# Fitting a helical minibinder to a bacterial 8-oxo-dGTP diphosphatase

How does a helix grip a β-sheet? The site on this 8-oxo-dGTP diphosphatase from Myxococcia offers strands of largely hydrophobic and aromatic side chains, bordered by polar ones. A binder must cover the greasy surface without crowding it, and find partners for the polar groups it takes away from water.

The target sequence is MRAVSEATLVVVGLVAHGDDRDGAPTWVVTRRGEDTHLPGAWELPGGKVEPGEQPEQALARELHEELGVTLESAAPITFSWHAYPERTVLILFYAVGLSHESPPPTARVAKELRLLNREELLKLEMPPANAPFMRWLENQLP

The starting minibinder, 75 residues long, is QVSSSLDAYFSILESQFEQARRDGDEKEFAHLYGILRGLSAAVDSSDGDDEERREFRRRAASLQQIYESWLRERQ

Modelled complex:
């Protein structure tokens, strides 16, 4: 019962923004550039919770830094506990609503930003730690 | 401020524990126990008030007992 205190706490957001041509909702994903340790992978925006932060505070900070957006609401979706070779990570997944006054999302950190609908999201290759999110997404009806 | 993201995640975990117990799904139950350990660490690192942390610890202990009792019954 000891490994829990050694886990890294991460928050990520499924950020709703815009619709596709058929009116289906779209969500923000970003792709890392060659100057990161995971180049080319698509991912949900987010990051580590820092000491003294609540998870929602960390999410708001990370989304502002990475996308320039203002978070208004965050609702829990699911979670993942995954052991990597160098560390164990607990990931909290949130559905994110942006403030009406928020600027639109831009790629302030990542090389590329895309708006994907549900079908396109399901086709992405994401890191293994995202498997619980992908299963949740598969079970959501349009 | 009682309703936090961690409270909502515990509620999800509690529901999944009950489903795994009903289904007799050993692999899923063990997986959920690993997640329980991760959520317990998140509770310990949060800046929530002492009563909120104590309530989450009671919920975690309850789920741990459910898992341990289930393991004993299967021996």
């Amino acid at each position: 019962m000891r490994a829990v205190s050694e886990a890294t706490l991460v928050v990520v957001g499924l950020v709703a923004h815009g619709d596709d041509r058929d009116g289906a909702p779209t969500w923000v994903v970003t792709r890392r550039g060659e100057d990161t340790h995971l180049p080319g992978a698509w991912e949900l925006p987010g990051g580590k919770v820092e000491p003294g932060e609540q998870p929602e505070q960390a999410l708001a900070r990370e989304l502002h830094e990475e996308l320039g957006v203002t978070l208004e609401s965050a609702a829990p979706i699911t979670f993942s506990w995954h052991a990597y070779p160098e560390r164990t990570v607990l990931i909290l997944f949130y559905a994110v609503g942006l403030s009406h006054e928020s600027p639109p999302p831009t790629a302030r950190v990542a090389k590329e930003l895309r708006l994907l609908n549900r079908e396109e999201l399901l086709k992405l290759e994401m890191p293994p730690a995202n498997a619980p999110f992908m299963r949740w997404l598969e079970n959501q009806l349009p | 401020q009682v309703s936090s993201s961690l409270d909502a995640y515990f509620s999800i975990l509690e529901s999944q524990f009950e489903q795994a117990r009903r289904d007799g799904d050993e692999k899923e139950f063990a997986h959920l126990y690993g997640i329980l350990r991760g959520l317990s660490a998140a509770v310990d690192s949060s800046d929530g008030d002492d009563e909120e942390r104590r309530e989450f610890r009671r919920r975690a202990a309850s789920l741990q007992q459910i898992y341990e009792s289930w393991l004993r019954e299967r021996q």

All structures and binding outcomes here are predictions, with no experimental affinity measurements behind them.

At the outset, the binder's first helix sets Ser5 against target Glu56 and Tyr94, and lays Tyr9 across Pro76, Thr78, Phe79, Leu92 and Tyr94. Its second helix reaches target Phe79, Trp81, Leu90 and Leu9. Each variant is made from, and compared with, the best design so far, which we call the current lead.

## The hydrophobic strands

What's the binding verdict on I12M+G34N+D47T? Favorable: far stronger predicted binding. Binder Ile12 touches only target Phe79, whereas the longer, flexible methionine also reaches Pro76 and Ile77. Binder Asn34 rests on target Trp81, which glycine hardly reaches, while position 47 keeps its contact with target Gly52. Broader coverage of the sheet may explain the gain, though we cannot divide the credit. This variant becomes the current lead.

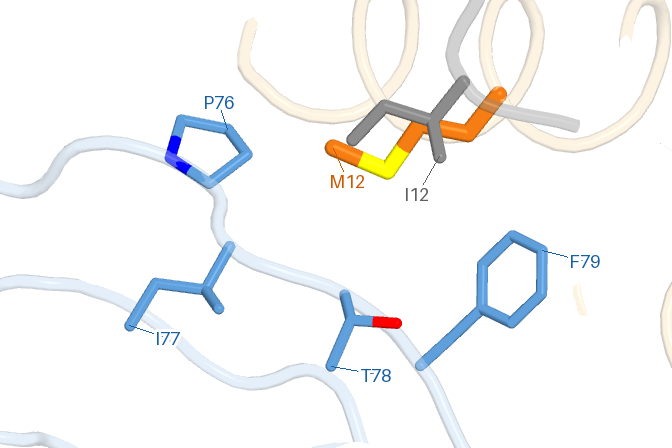
I12M beside target Pro76, Ile77, Thr78 and Phe79, with the old side chain gray, the new one orange and target residues blue. Only one of the repeated predictions is pictured each time, with dashes for its possible hydrogen bonds; some don't hold up in repeat predictions, and the text doesn't count them.

Does L13F+Q16Y+S46D make this binder stickier to the target? No, it is predicted to be far less sticky. Binder Leu13 and Gln16 both lean on target Phe79, and loop residue Ser46 grazes Gln54. Two added rings might crowd Phe79, but the variant finds no reliable placement, so we have no new contacts to inspect. The lead stands.

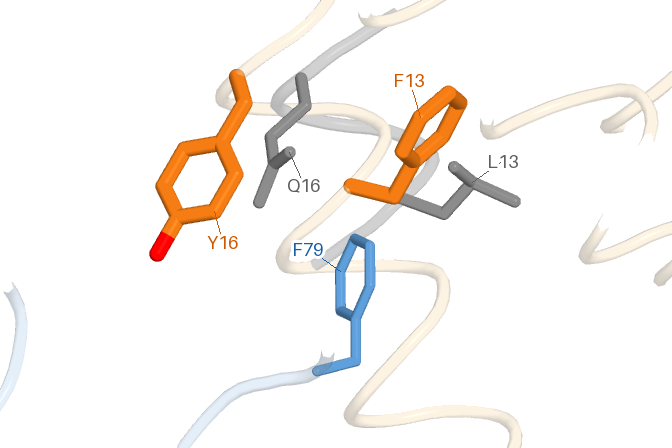
L13F and Q16Y with target Phe79.

How does binding shift, if at all, with L39W+T47S? The prediction shifts downward. In the second helix, binder Leu39 sits on target Leu90; tryptophan lands instead on Pro76, Thr78, Leu92 and Tyr94, the patch binder Tyr9 uses. The binder moves, position 47 leaves target Gly52, and contacts with Ile77 and Trp81 are lost. The bulky ring seems to displace useful packing, and we keep the lead.

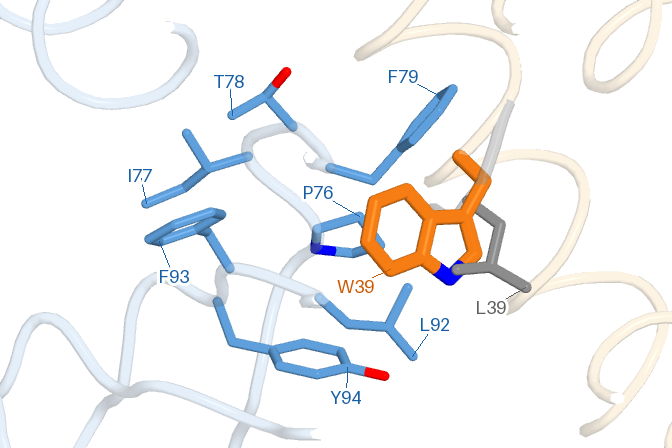
L39W, with the old binder laid onto the new pose, among target residues including Pro76, Leu92 and Tyr94.

What happens to binding with L6E+Y9K+L39I? It likely falls a long way, and no convincing complex emerges. Binder Tyr9 normally covers a wide hydrophobic patch and hydrogen-bonds to the backbone of target Phe93. Lysine would remove the ring and put a charge there, while Glu6 would add another near target Pro55. Both look costly, although branching at position 39, beside target Leu90, could contribute. None is kept.

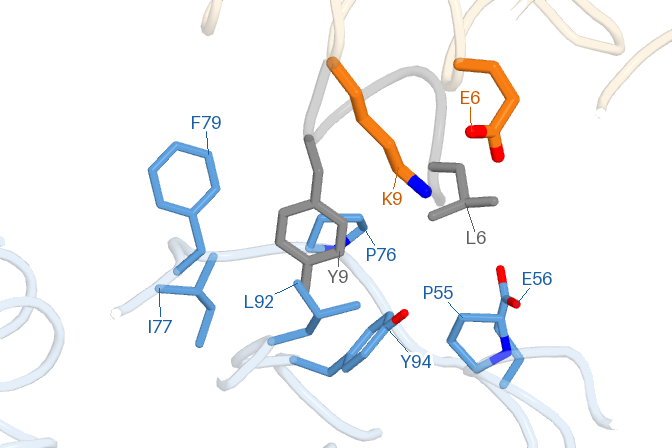
Y9K and L6E, laid onto the earlier pose, near target Pro55, Pro76, Leu92 and Tyr94.

## The aromatic contacts

What's the verdict on H31E+I35V? Favorable: binding is predicted to strengthen. Surprisingly, both second-helix positions let go of target Trp81, with Val35 still touching Phe79 and Leu90. Binder Leu32 now meets Phe79, as Tyr9 and Met12 leave it. Perhaps the smaller valine lets the helix settle differently, but the contacts offer no clear explanation. Both substitutions enter the lead.

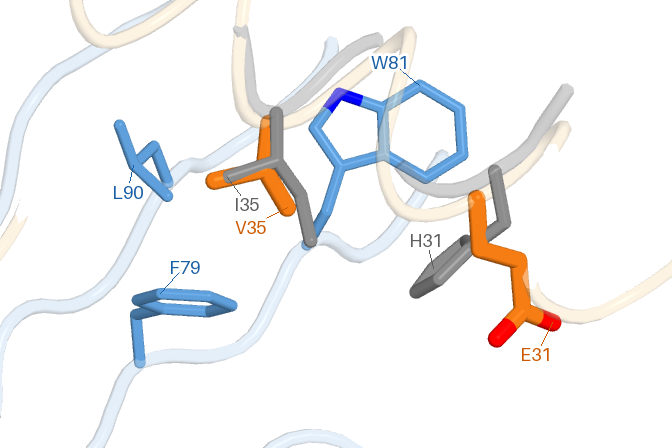
I35V and H31E near target Phe79, Trp81 and Leu90.

Does V2L+Y9F+Y33H make the binder stickier? No, it is modelled as about equally sticky. Binder Phe9 keeps tyrosine's packing but, lacking the hydroxyl, loses the hydrogen bond to target Phe93. Position 2 trades target Gln54 for Glu56, and position 33 loses a faint touch on Met1. Unless these effects cancel, the ring matters more than its hydroxyl. The lead is unchanged.

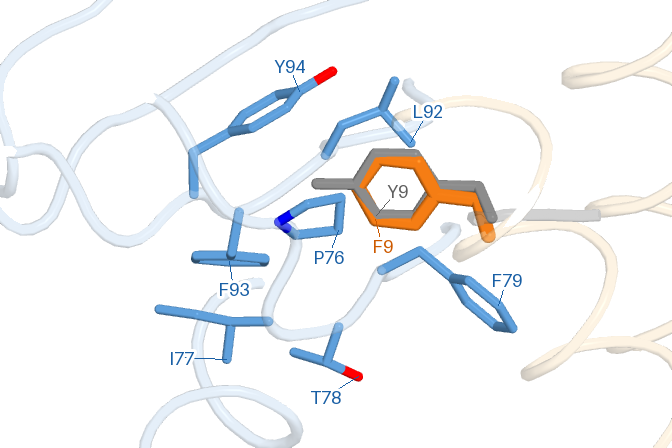
Y9F among target residues including Pro76, Leu92, Phe93 and Tyr94.

Which way does binding shift with A8I+Y9W+L13F? Downward, in the prediction. Binder Ile8 and Phe13 keep their predecessors' partners, target Pro76 and Phe79. Binder Trp9 spreads farther than tyrosine and hydrogen-bonds to target Tyr94, but the binder moves, and its Ser5 loses both its bond to Tyr94 and its packing on Glu56. Extra bulk may be prying that end loose, so we stay with the lead.

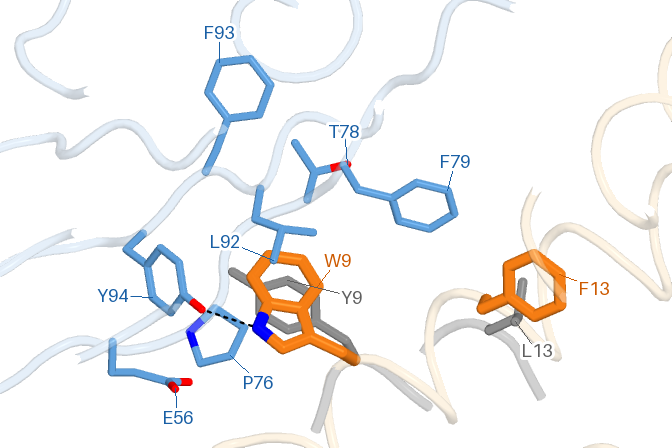
Y9W and L13F with target residues including Glu56, Phe79 and Tyr94.

## The sheet and its neighboring loop

What happens to binding with A8T+L13V+A42Q? It likely goes up. In the second helix, binder Ala42 scarcely reaches target Leu9; glutamine lies against Leu9 and Pro55 and hydrogen-bonds to the backbone of Glu53. Its methylenes suit the greasy surface, and its amide suits the loop. Binder Thr8 and Val13 retain target Pro76 and Phe79, Tyr9 and Met12 return to Phe79, and Ser3 bonds to Glu56. All three substitutions go forward together.

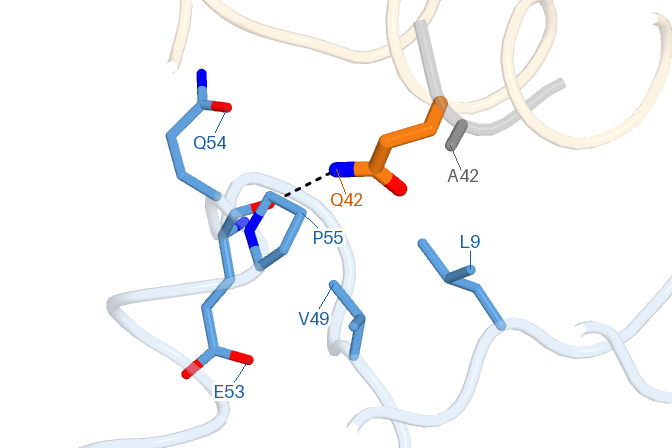
A42Q beside target Leu9, Val49, Glu53, Gln54 and Pro55.

And the verdict on S3Q+V13I+L32I? Unfavorable: weaker predicted binding. Binder Gln3 gives up serine's hydrogen bond to target Glu56. Binder Ile13 adds a contact with target Leu90, and position 32 swaps Phe79 for Trp81, while binder Asn34 leaves Trp81 and Val35 leaves Phe79. New hydrogen bonds from binder Thr47 to target Gly52 apparently cannot compensate. The lead holds.

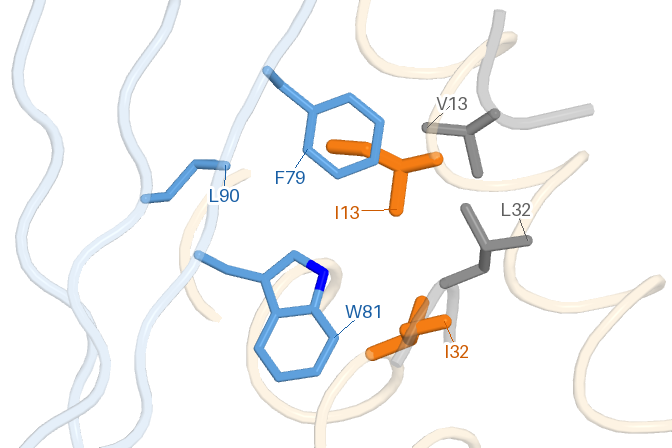
V13I and L32I around target Phe79, Trp81 and Leu90.

Is the binder stickier with T8S+V13S+R37Q? No, it is computed to be much less sticky. The new binder serines still touch target Pro76 and Phe79, and Gln37 only brushes target Val4, where arginine lies firmly. These modest contact changes hardly explain so large a drop, though serine offers little nonpolar surface with which to cover a ring. We keep the lead.

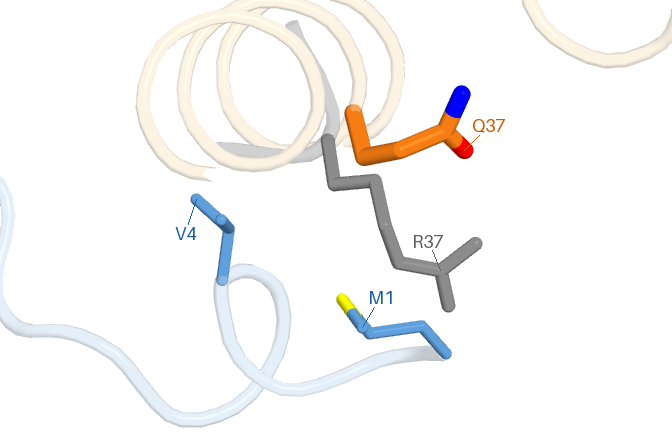
R37Q near target Met1 and Val4.

How does binding shift with M12I+L39M? Sharply downward in the prediction, with no dependable pose. In the lead, binder Met12 spans target Pro76 and Phe79, while Leu39 skims Leu90 and Leu92. Shorter, branched isoleucine may lose that reach. Yet the starting design docks with Ile12, so we cannot pin the failure on it alone. Neither substitution is retained.

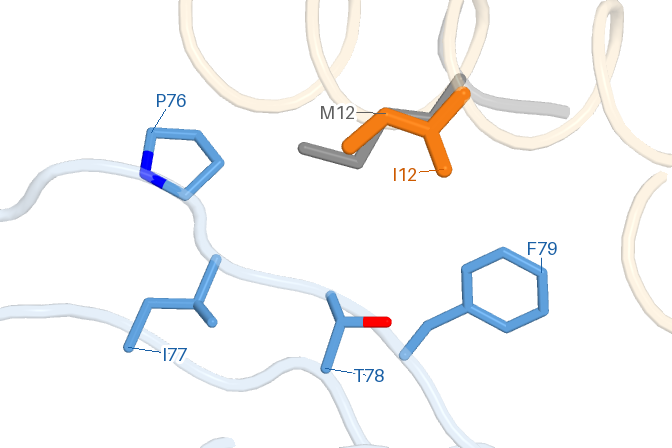
M12I beside target Pro76, Ile77, Thr78 and Phe79.

What happens to binding with V35L+R37N+Q42L? It likely goes down. Binder Leu42 preserves the packing on target Leu9 and Pro55, but its side chain cannot hydrogen-bond to Glu53. Binder Leu35 loses target Trp81, while Asn37 keeps Val4 and adds Arg2. The missing bond is a plausible cost, though not an isolated one, and the lead remains.

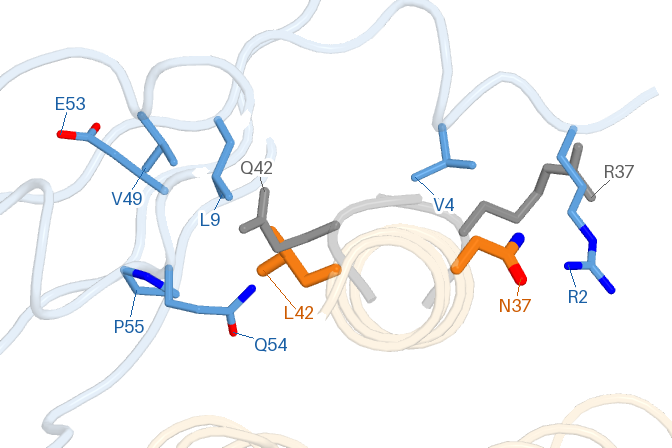
Q42L and R37N with target residues including Arg2, Val4, Leu9, Glu53 and Pro55.

What's the verdict on S4D+L32I+N34S? Unfavorable: binding is predicted to weaken. Binder Ser34 still touches target Trp81 but falls short of Val4, which asparagine reaches. Binder Ile32 stays on target Phe79, and Asp4 brings a negative charge to the fringe of target Glu56. These small changes do not single out a cause. The lead is unaltered.

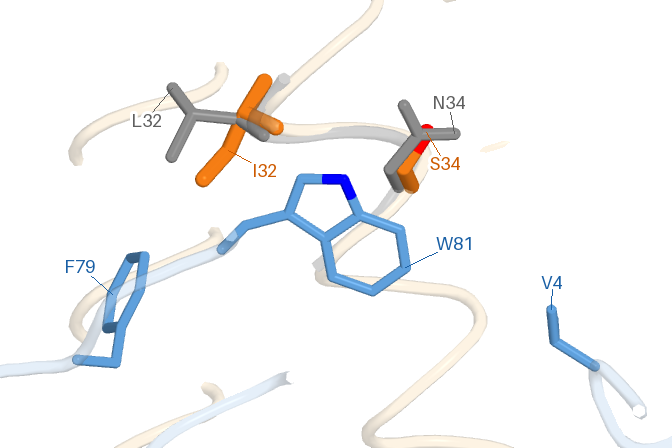
N34S and L32I near target Val4, Phe79 and Trp81.

## The polar edge at target Glu56

Does S3V+S5N make the binder stickier? No, far less sticky by prediction. Binder Val3 loses serine's hold on target Gln54 and Glu56. Binder Ser5 hydrogen-bonds to Glu56 through both backbone and side chain, and also to Tyr94; asparagine keeps a link to Glu56 and finds the backbone of Ala74, but loses the Tyr94 bond. Farther off, binder Gln42 loses its bond to target Glu53. This network seems to need serine's short reach, and the lead stays.

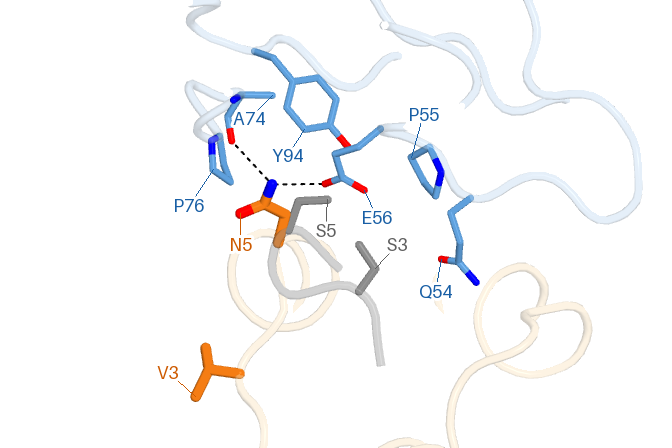
S5N and S3V among target residues including Gln54, Glu56, Ala74 and Tyr94.

How does binding shift with S4D+S5E? It is predicted to shift far downward. Binder Asp4 makes no lasting contact. Binder Glu5 still lies against target Pro76 and Tyr94, but forfeits serine's hydrogen bonds and puts its carboxylate close to that of Glu56. Replacing a hydrogen-bond donor with a repelling charge probably explains much of the loss. We discard both substitutions.

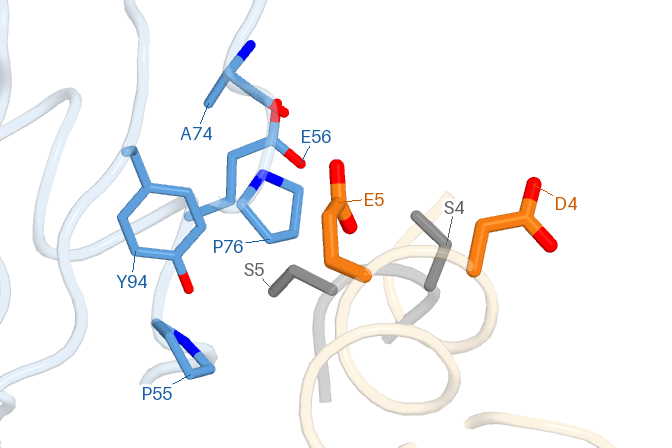
S5E and S4D near target Pro55, Glu56, Ala74, Pro76 and Tyr94.

## Around target Phe79 and Trp81

What happens to binding with Q16R+G38V? It likely goes up. Binder Gly38, in the second helix, barely reaches target Leu90; valine packs against both Leu90 and Trp81, plausibly filling a hydrophobic gap. Binder Arg16 keeps glutamine's contact with target Phe79, and Met12 adds Thr78. The pair becomes part of the lead.

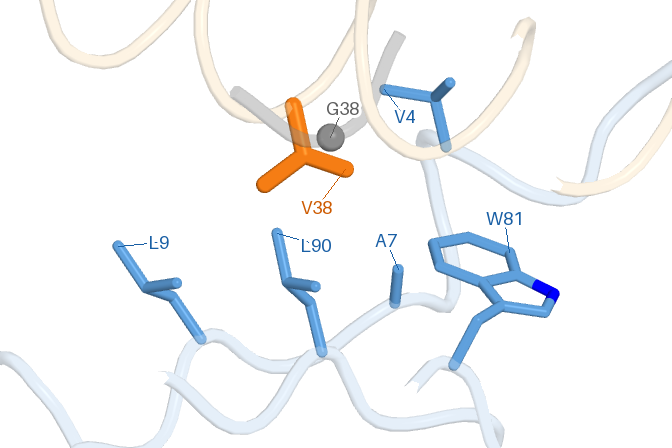
G38V beside target Val4, Ala7, Leu9, Trp81 and Leu90.

What's the verdict on M12F+V35A+Q42K? Unfavorable: weaker modelled binding. Binder Phe12 adds target Ile77 to methionine's contacts, but Ala35 loses Trp81. Binder Lys42 retains target Leu9 and the bond to Glu53 while releasing Pro55. The thinner packing from the second helix may outweigh the added ring, and the lead stands.

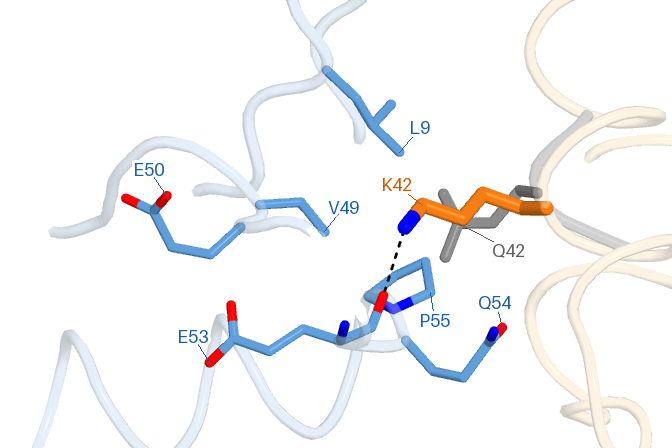
Q42K near target residues including Leu9, Glu53 and Pro55.

Does S4Q+E28M make the binder stickier? No, it is expected to be about equally sticky. Neither binder position has a steady partner beforehand; afterward, Gln4 just grazes target Glu56 and Met28 still has none. Binder Arg16 gains a hydrogen bond to target Thr78, without evident benefit. Such peripheral positions seem to offer little leverage, and we keep the lead.

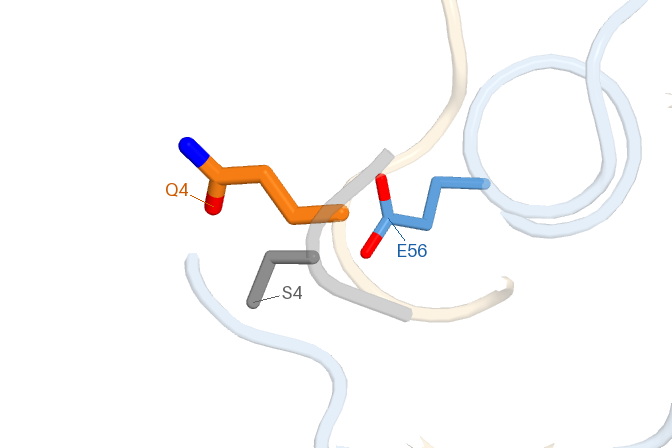
S4Q beside target Glu56.

## The whole interface

The best design is the Q16R+G38V variant, which carries A8T+I12M+L13V+Q16R+H31E+G34N+I35V+G38V+A42Q+D47T relative to the start. It is predicted to bind far better than the starting design, with a confidently modelled interface.

Its sequence is QVSSSLDTYFSMVESRFEQARRDGDEKEFAELYNVLRVLSAQVDSSTGDDEERREFRRRAASLQQIYESWLRERQ

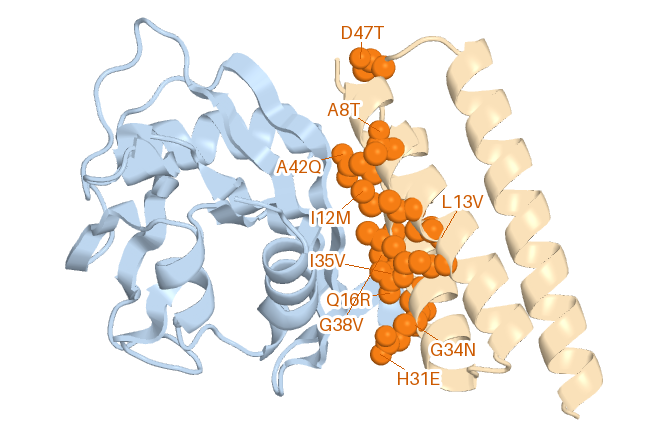
The final complex, with the target pale blue, the binder pale orange and side chains that differ from the start as orange spheres.

So what does this target want? Since substitutions come in groups, these preferences are inferences. On the binder's first helix, the predictions favor a small hydrogen-bonding serine at position 5 for target Glu56 and Tyr94, a tyrosine-sized ring at 9 over Pro76, Leu92 and Tyr94, and flexible methionine at 12 along the strand from Pro76 to Phe79. A compact hydrophobe at 13 also serves Phe79.

On the second helix, they favor valines at 35 and 38 against target Trp81 and Leu90, with leucine retained at 32 and 39. Glutamine at 42 both packs on target Leu9 and Pro55 and bonds to the Glu53 backbone.

They disfavor an acid facing target Glu56, lysine in place of the ring at binder position 9, tryptophan at 9 or 39, and either phenylalanine or serine at 13. Above all, they favor filling gaps in the hydrophobic surface without dislodging the hydrogen bonds at its edge.